Biochemist: The target is L-2,4-diaminobutyric acid acetyltransferase from Actinomycetota: MGSPAPADGVDMWRLAVEARTLDANSRYAYVLWCRDFARTSVIARRDDGRAVGYVTGYLRPENGALLIWQVCVDPVARGAGLAGRMLDAVWDQAGAERMETTITPDNASSIRLFTKFAERHDMTIEREDLFGPDLLGDEHEPENLYLIGPIAADKGGNT

The starting design is a 63-residue minibinder: MLTERERTIVEQAAALAALMGVKLARAFVKGLVKSPEEYERLVKVMEEKAAEMRERLRKEQLQ

Computed backbone of the complex, before any changes:
């Protein structure tokens, strides 16, 4: 798996439409994301070339966090930990020290996904209650902000 | 005329505005500009581009 190119946006669009569990955008939107945010996104393909998952994100310049917008797994590829592996790949590729994402309160599978990610990387995960439009936009449903970052270490005895 | 740096900021921010909301896009621009004057100039161009992108997104959904 790796960074997408603009042509991969067509496959991301197909995956979003077929998944039916995400708000699918137009094909144009995914091509733009692959063009403009490739370095903070990944696409996963089987050996036969079929796209089976993606992660879209961008690096927030105001705080340096990697914000994850969508994680999508083709239903035929579910059950093998692909979403977690894609998160690990985009995390390693982006080089950020913090991750953010928004998750609706009833989306237990996404909450588990990001909680497990934080555990694998020895990071904390914290939730802030529902945000208004400043983070999510005026027409977005309220979501909880999840903040993932390094565990605060006691440095006073060592340094 | 936009420099390459400014064009990149505007293109990324316009995509964010069209897909995720204008408030996130303005924050993105604010985090990258060197002055309030640059912010005002780039946000104006970004919002124009985002409006064009939204119109194209709308037309695709109607088809």
């Amino acid at each position: 798996m790796g960074s997408p190119a603009p042509a991969d946006g067509v496959d991301m669009w197909r995956l979003a439409v077929e998944a039916r569990t995400l708000d699918a955008n137009s094909r144009y939107a995914y091509v733009l994301w692959c063009r403009d945010f490739a370095r903070t996104s990944v696409i996963a393909r089987r050996d036969d070339g079929r796209a089976v998952g993606y992660v879209t994100g961008y690096l927030r310049p105001e705080n340096g966090a990697l914000l994850i917008w969508q994680v999508c797994v083709d239903p035929v590829a579910r059950g093998a930990g692909l979403a977690g592996r894609m998160l690990d790949a985009v995390w390693d590729q982006a080089g950020a020290e913090r991750m953010e994402t928004t998750i609706t309160p009833d989306n237990a599978s996404s909450i588990r996904l990001f909680t497990k990610f934080a555990e694998r990387h020895d990071m904390t995960i914290e939730r802030e209650d529902l945000f208004g439009p400043d983070l999510l936009g005026d027409e977005h449903e309220p979501e909880n902000l999840y903040l993932i970052g390094p565990i605060a270490a006691d440095k006073g005895g060592n340094t | 005329m936009l420099t390459e740096r400014e064009r990149t900021i505007v293109e990324q921010a316009a995509a964010l505005a069209a897909l995720m909301g204008v408030k996130l896009a303005r924050a993105f621009v604010k985090g990258l500009v060197k002055s309030p004057e640059e912010y005002e100039r780039l946000v104006k161009v970004m919002e124009e581009k985002a409006a064009e992108m939204r119109e194209r997104l709308r037309k695709e959904q109607l088809q």

What does the site look like?

Structural biologist: Everything said here about structures and binding comes from computational prediction, not measurement. The binder's first helix lies against target Trp33, Asp36 and Phe37, reaching strand residues Tyr58 and Trp69. Its second helix meets the target's Pro61 loop, and its third covers target Ser26, Tyr28 and Ala29.

Biochemist: Call the best design so far the template. Does the binder's Phe28Ala variant show enhanced affinity over it?

Structural biologist: No, predicted affinity is diminished. Binder Phe28, in the second helix, rests against target Tyr58 and Pro61. With alanine, no reliable binding arrangement emerges, perhaps because a methyl group cannot span that surface.

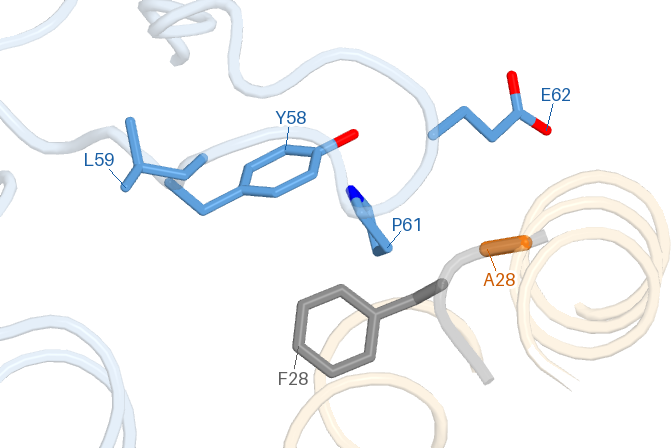
Phe28Ala near target Tyr58 and Pro61, with the old side chain gray, the new one orange and target residues blue. The close-ups each come from a single predicted structure, whose polar contacts are dashed; the text goes by what most predictions agree on, which may be fewer bonds.

Biochemist: Would Phe28Asp bind more weakly than the template, or more strongly?

Structural biologist: More weakly, the predictions suggest, and again the binder's placement is uncertain. Aspartate is short and charged, probably a poor partner for the rings of target Tyr58 and Pro61.

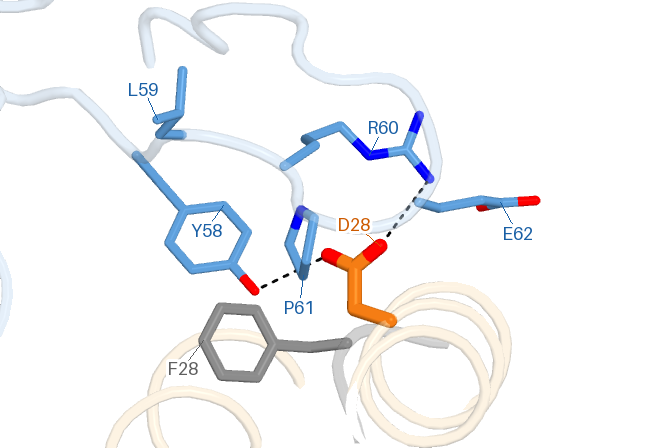
Phe28Asp beside target Tyr58 through Glu62.

Biochemist: How does Glu11Asn with Gln61Thr compare?

Structural biologist: It probably outperforms the template, and both changes carry forward. Binder Glu11, in the first helix, forms a salt bridge with target Arg35 but sits near the like-charged Asp36. Neutral asparagine loses the bridge and only grazes Asp36. Relieving repulsion may help, but the changes are not separated, and binder position 61 makes no consistent contact before or after.

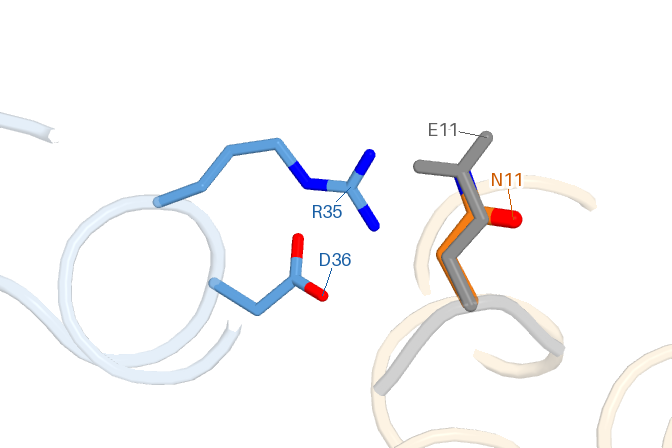
Glu11Asn with target Arg35 and Asp36.

Biochemist: Tell me what Leu57Met does to affinity.

Structural biologist: It raises predicted affinity and joins the template. In the third helix, leucine contacts target Tyr28 and Ala29. Methionine keeps both and adds Ser26, plausibly because its longer, flexible chain reaches farther.

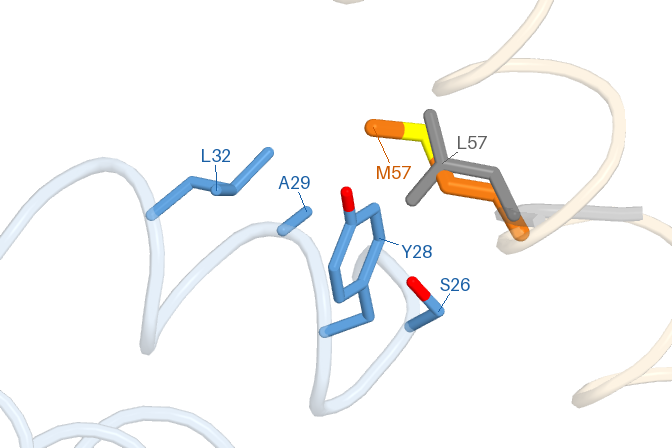
Leu57Met among target Ser26, Tyr28 and Ala29.

Biochemist: Does Ala15Val enhance affinity over that template?

Structural biologist: Yes, computed affinity is enhanced, so valine stays. Alanine in the first helix hardly reaches target Phe37, whereas valine nestles against target Leu32, Trp33 and Phe37. Its two extra methyl groups seem to fill a hydrophobic gap.

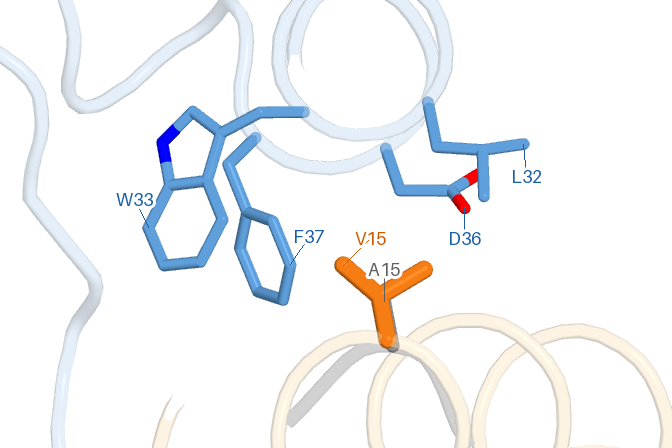
Ala15Val facing target Leu32, Trp33 and Phe37.

Biochemist: Would Gln12Ser make binding weaker or stronger?

Structural biologist: Much weaker, by prediction. Binder Gln12 hydrogen-bonds to the backbone of target Asp36 and lies against Phe37. Serine holds no lasting contact. It is also polar, but apparently too short to bridge the distance.

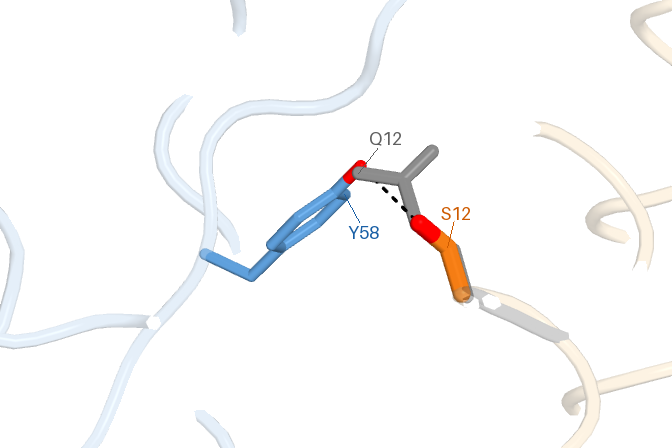
Gln12Ser with target Tyr58, the old binder overlaid on the new pose.

Biochemist: Evaluate Leu16Thr together with Leu24Ile.

Structural biologist: That variant probably falls far below the template. Binder Leu16 touches target Trp33, Phe37 and Tyr58, while the smaller, more polar threonine keeps only Phe37. At binder position 24, isoleucine gives up leucine's contact with target Leu135 and just brushes Tyr58. Either loss of nonpolar packing could contribute.

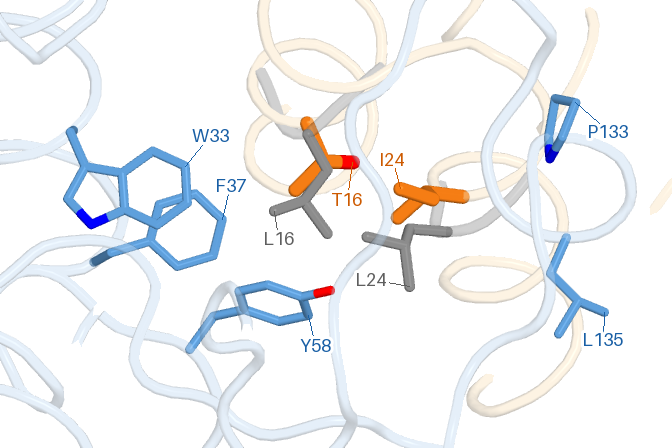
Leu16Thr and Leu24Ile with target Trp33, Phe37, Tyr58 and Leu135.

Biochemist: What does Gly31Glu do to affinity?

Structural biologist: It leaves predicted affinity about unchanged, so glycine stays. Glycine in the second helix skims target Pro61, and glutamate settles against both Pro61 and Glu62. The added contact brings no evident gain, possibly because it puts two acidic residues together.

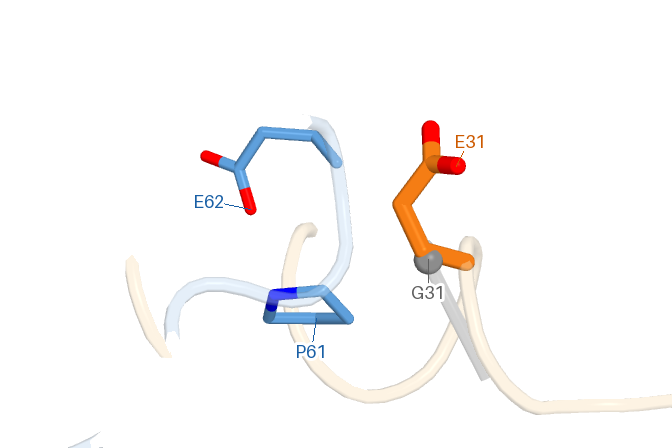
Gly31Glu beside target Pro61 and Glu62.

Biochemist: Does the Gln12Tyr variant show enhanced affinity?

Structural biologist: No, modelled affinity is greatly diminished, and the binder cannot be placed reliably. A bulky, rigid ring may be unable to reproduce glutamine's hydrogen bond to the backbone of target Asp36. Together with serine, this suggests that both reach and shape matter here.

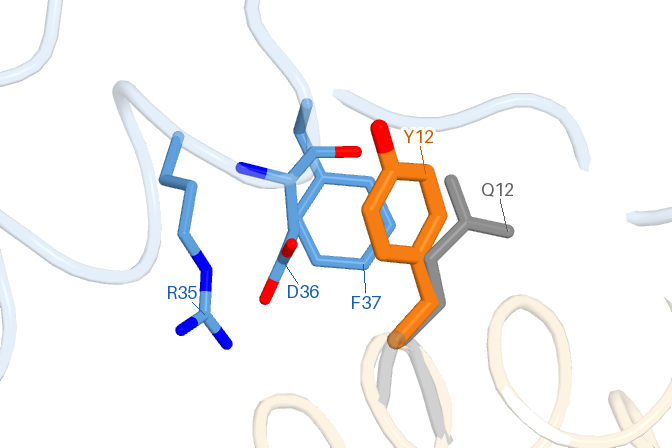
Gln12Tyr overlaid on the earlier design's pose, near target Arg35, Asp36 and Phe37.

Biochemist: Would Leu16Tyr with Ala27Leu bind more weakly or more strongly?

Structural biologist: Far more weakly is the expectation, with no dependable pose to inspect. Tyrosine might crowd the target aromatics around binder Leu16. Leucine might also sit badly near target Glu62, which binder Ala27 scarcely touches. The two effects cannot be separated.

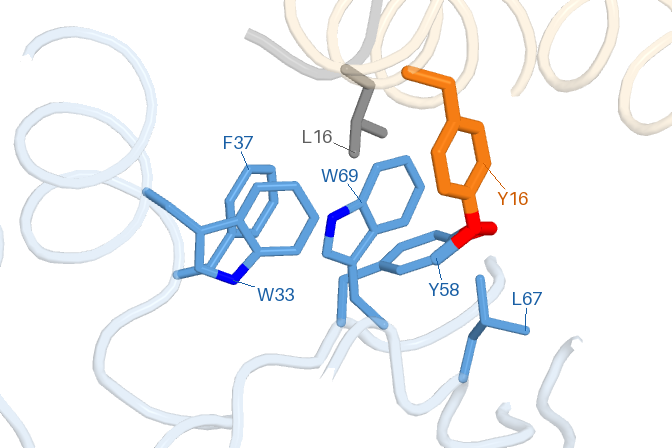
Leu16Tyr among target Trp33, Phe37, Tyr58 and Trp69.

Biochemist: How does Leu16Met with Phe28Tyr compare with the template?

Structural biologist: It probably matches it, and neither change is kept. Methionine retains target Phe37 and Tyr58 but loses Trp33, while the new tyrosine preserves phenylalanine's contacts with target Tyr58 and Pro61. Elsewhere, binder Leu19 gains target Tyr30, binder Met53 gains target Ala29, and binder Met57 trades Ala29 for Asn25. These conservative changes seem to redistribute packing without improving it.

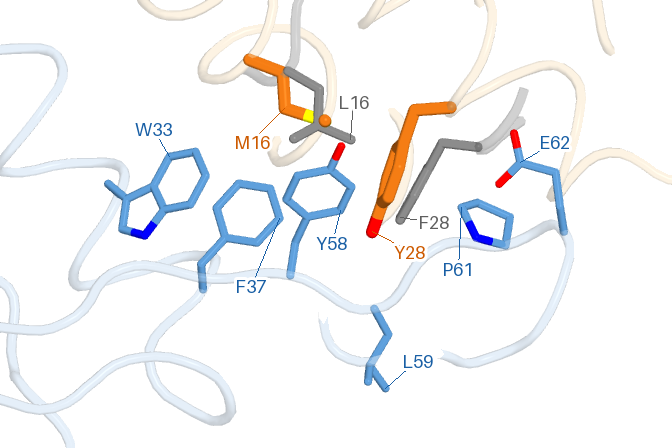
Leu16Met and Phe28Tyr with target Trp33, Phe37, Tyr58 and Pro61.

Biochemist: Tell me what Met20Phe plus Met53Tyr does to affinity.

Structural biologist: The pair raises predicted affinity, and both enter the template. In the first helix, phenylalanine keeps target Trp33 and Trp69 but loses Tyr58, and neighboring binder Leu19 loses target Ala29. In the third, tyrosine keeps target Tyr28 and Leu32 and adds a hydrogen bond to Arg35. Rigid rings may suit these aromatic patches better than methionine does, though neither change can take the credit alone.

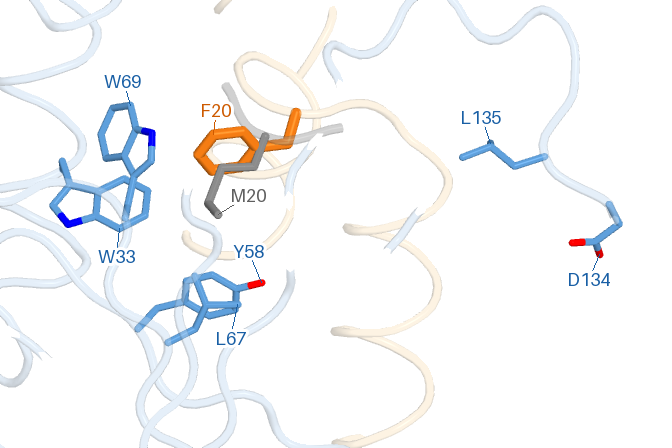
Met20Phe near target Trp33, Tyr58 and Trp69.

Biochemist: Does Ala27Lys with Phe28Lys enhance affinity over this template?

Structural biologist: No, computed affinity is diminished. Binder Lys27 only grazes target Pro61, Glu62 and Asp134. Binder Lys28 keeps target Pro61 and hydrogen-bonds to the Leu59 backbone, but loses Tyr58. The new bond may not repay the lost aromatic packing, although either lysine could be responsible.

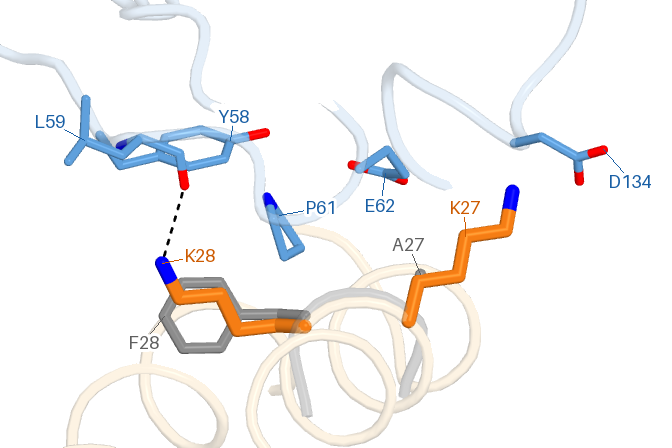
Ala27Lys and Phe28Lys with target Tyr58, Leu59, Pro61, Glu62 and Asp134.

Biochemist: Would Phe20Ser bind more weakly or more strongly?

Structural biologist: More weakly, as modelled. Serine still touches target Trp69 but loses Trp33, although binder Leu19 regains target Ala29. A small polar group presumably cannot cover both tryptophans as phenylalanine does.

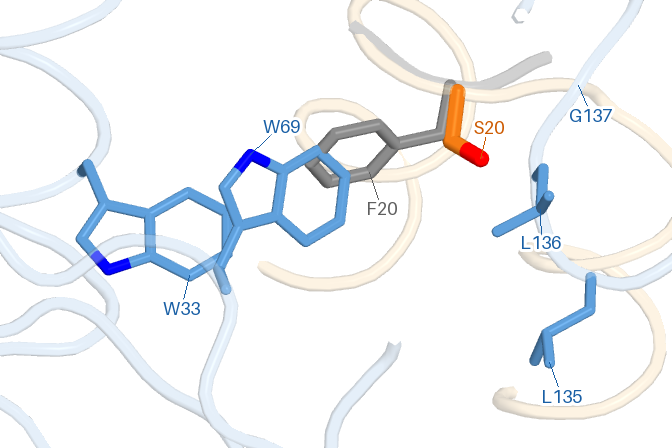
Phe20Ser beside target Trp33 and Trp69.

Biochemist: Evaluate Phe20Trp combined with Phe28Met.

Structural biologist: It probably underperforms the template. Tryptophan still meets target Trp33 and Trp69, and methionine still meets target Tyr58 and Pro61, so their contacts do not explain the decline. Binder Leu19 does lose target Trp69, hinting that one change or both disturb the neighboring fit.

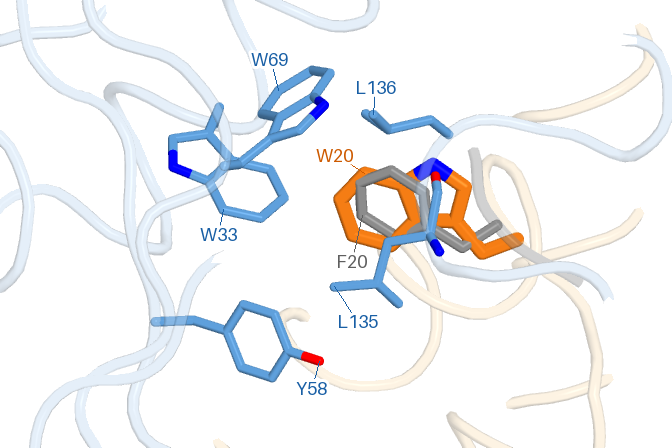
Phe20Trp among target Trp33, Tyr58 and Trp69.

Biochemist: What does Tyr53Ile do to affinity?

Structural biologist: It leaves expected affinity roughly unchanged, and the template keeps tyrosine. Isoleucine holds target Tyr28 and Leu32 without the hydrogen bond to Arg35, while binder Met57 loses target Tyr28. That hydrogen bond therefore looks dispensable.

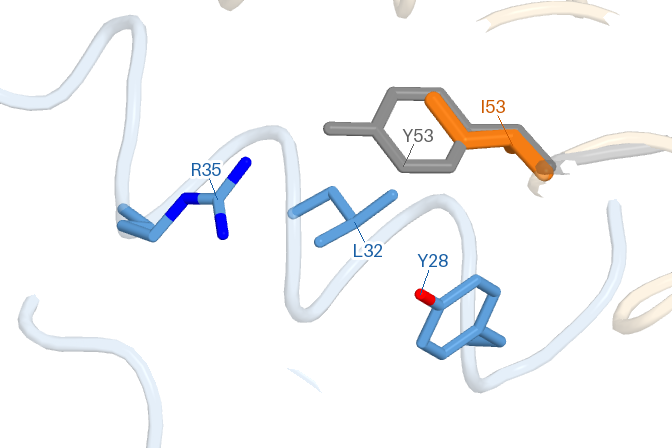
Tyr53Ile with target Tyr28, Leu32 and Arg35.

Biochemist: Which design comes out best overall?

Structural biologist: The one carrying Glu11Asn, Ala15Val, Met20Phe, Met53Tyr, Leu57Met and Gln61Thr. It has a confidently modelled interface and is predicted to bind far better than the start: MLTERERTIVNQAAVLAALFGVKLARAFVKGLVKSPEEYERLVKVMEEKAAEYRERMRKETLQ

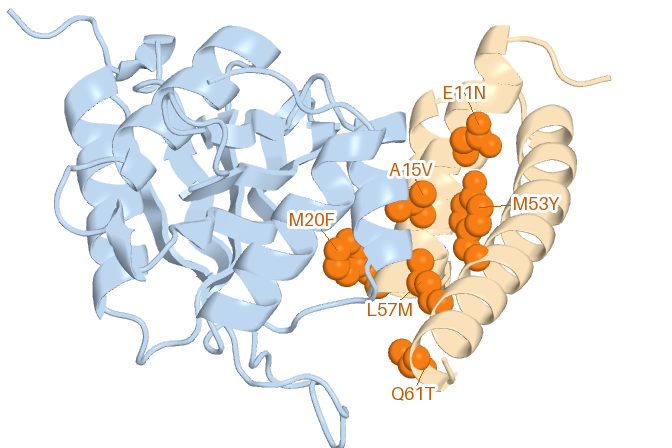
The final complex, with the target pale blue, the binder pale orange and side chains that differ from the start as orange spheres.

Biochemist: So what does this target want from a binder?

Structural biologist: The predictions favor a closely fitted nonpolar face with a few polar anchors. On the binder's first helix, that means glutamine at 12 to reach the backbone of target Asp36. Binder Val15, Leu16, Leu19 and Phe20 then cover the aromatic patch formed by target Trp33, Phe37, Tyr58 and Trp69. A neutral residue at binder position 11 may also help.

On the second helix, they favor an aromatic ring at 28 against target Tyr58 and Pro61, with binder Leu32 also resting on that proline. On the third, tyrosine or isoleucine at 53 and methionine at 57 suit the surface around target Tyr28. Binder Arg56 leans on the same ring, while binder Glu60 bonds to the nearby backbone and forms a salt bridge with target Arg27.

They argue against serine or tyrosine at binder position 12, serine at 20, and small or charged residues at 28. Threonine or tyrosine at 16 and tryptophan at 20 also look risky, though each appears only alongside another change. Extra polar contacts seem to matter less than preserving Gln12 and the fit against the target's aromatic rings.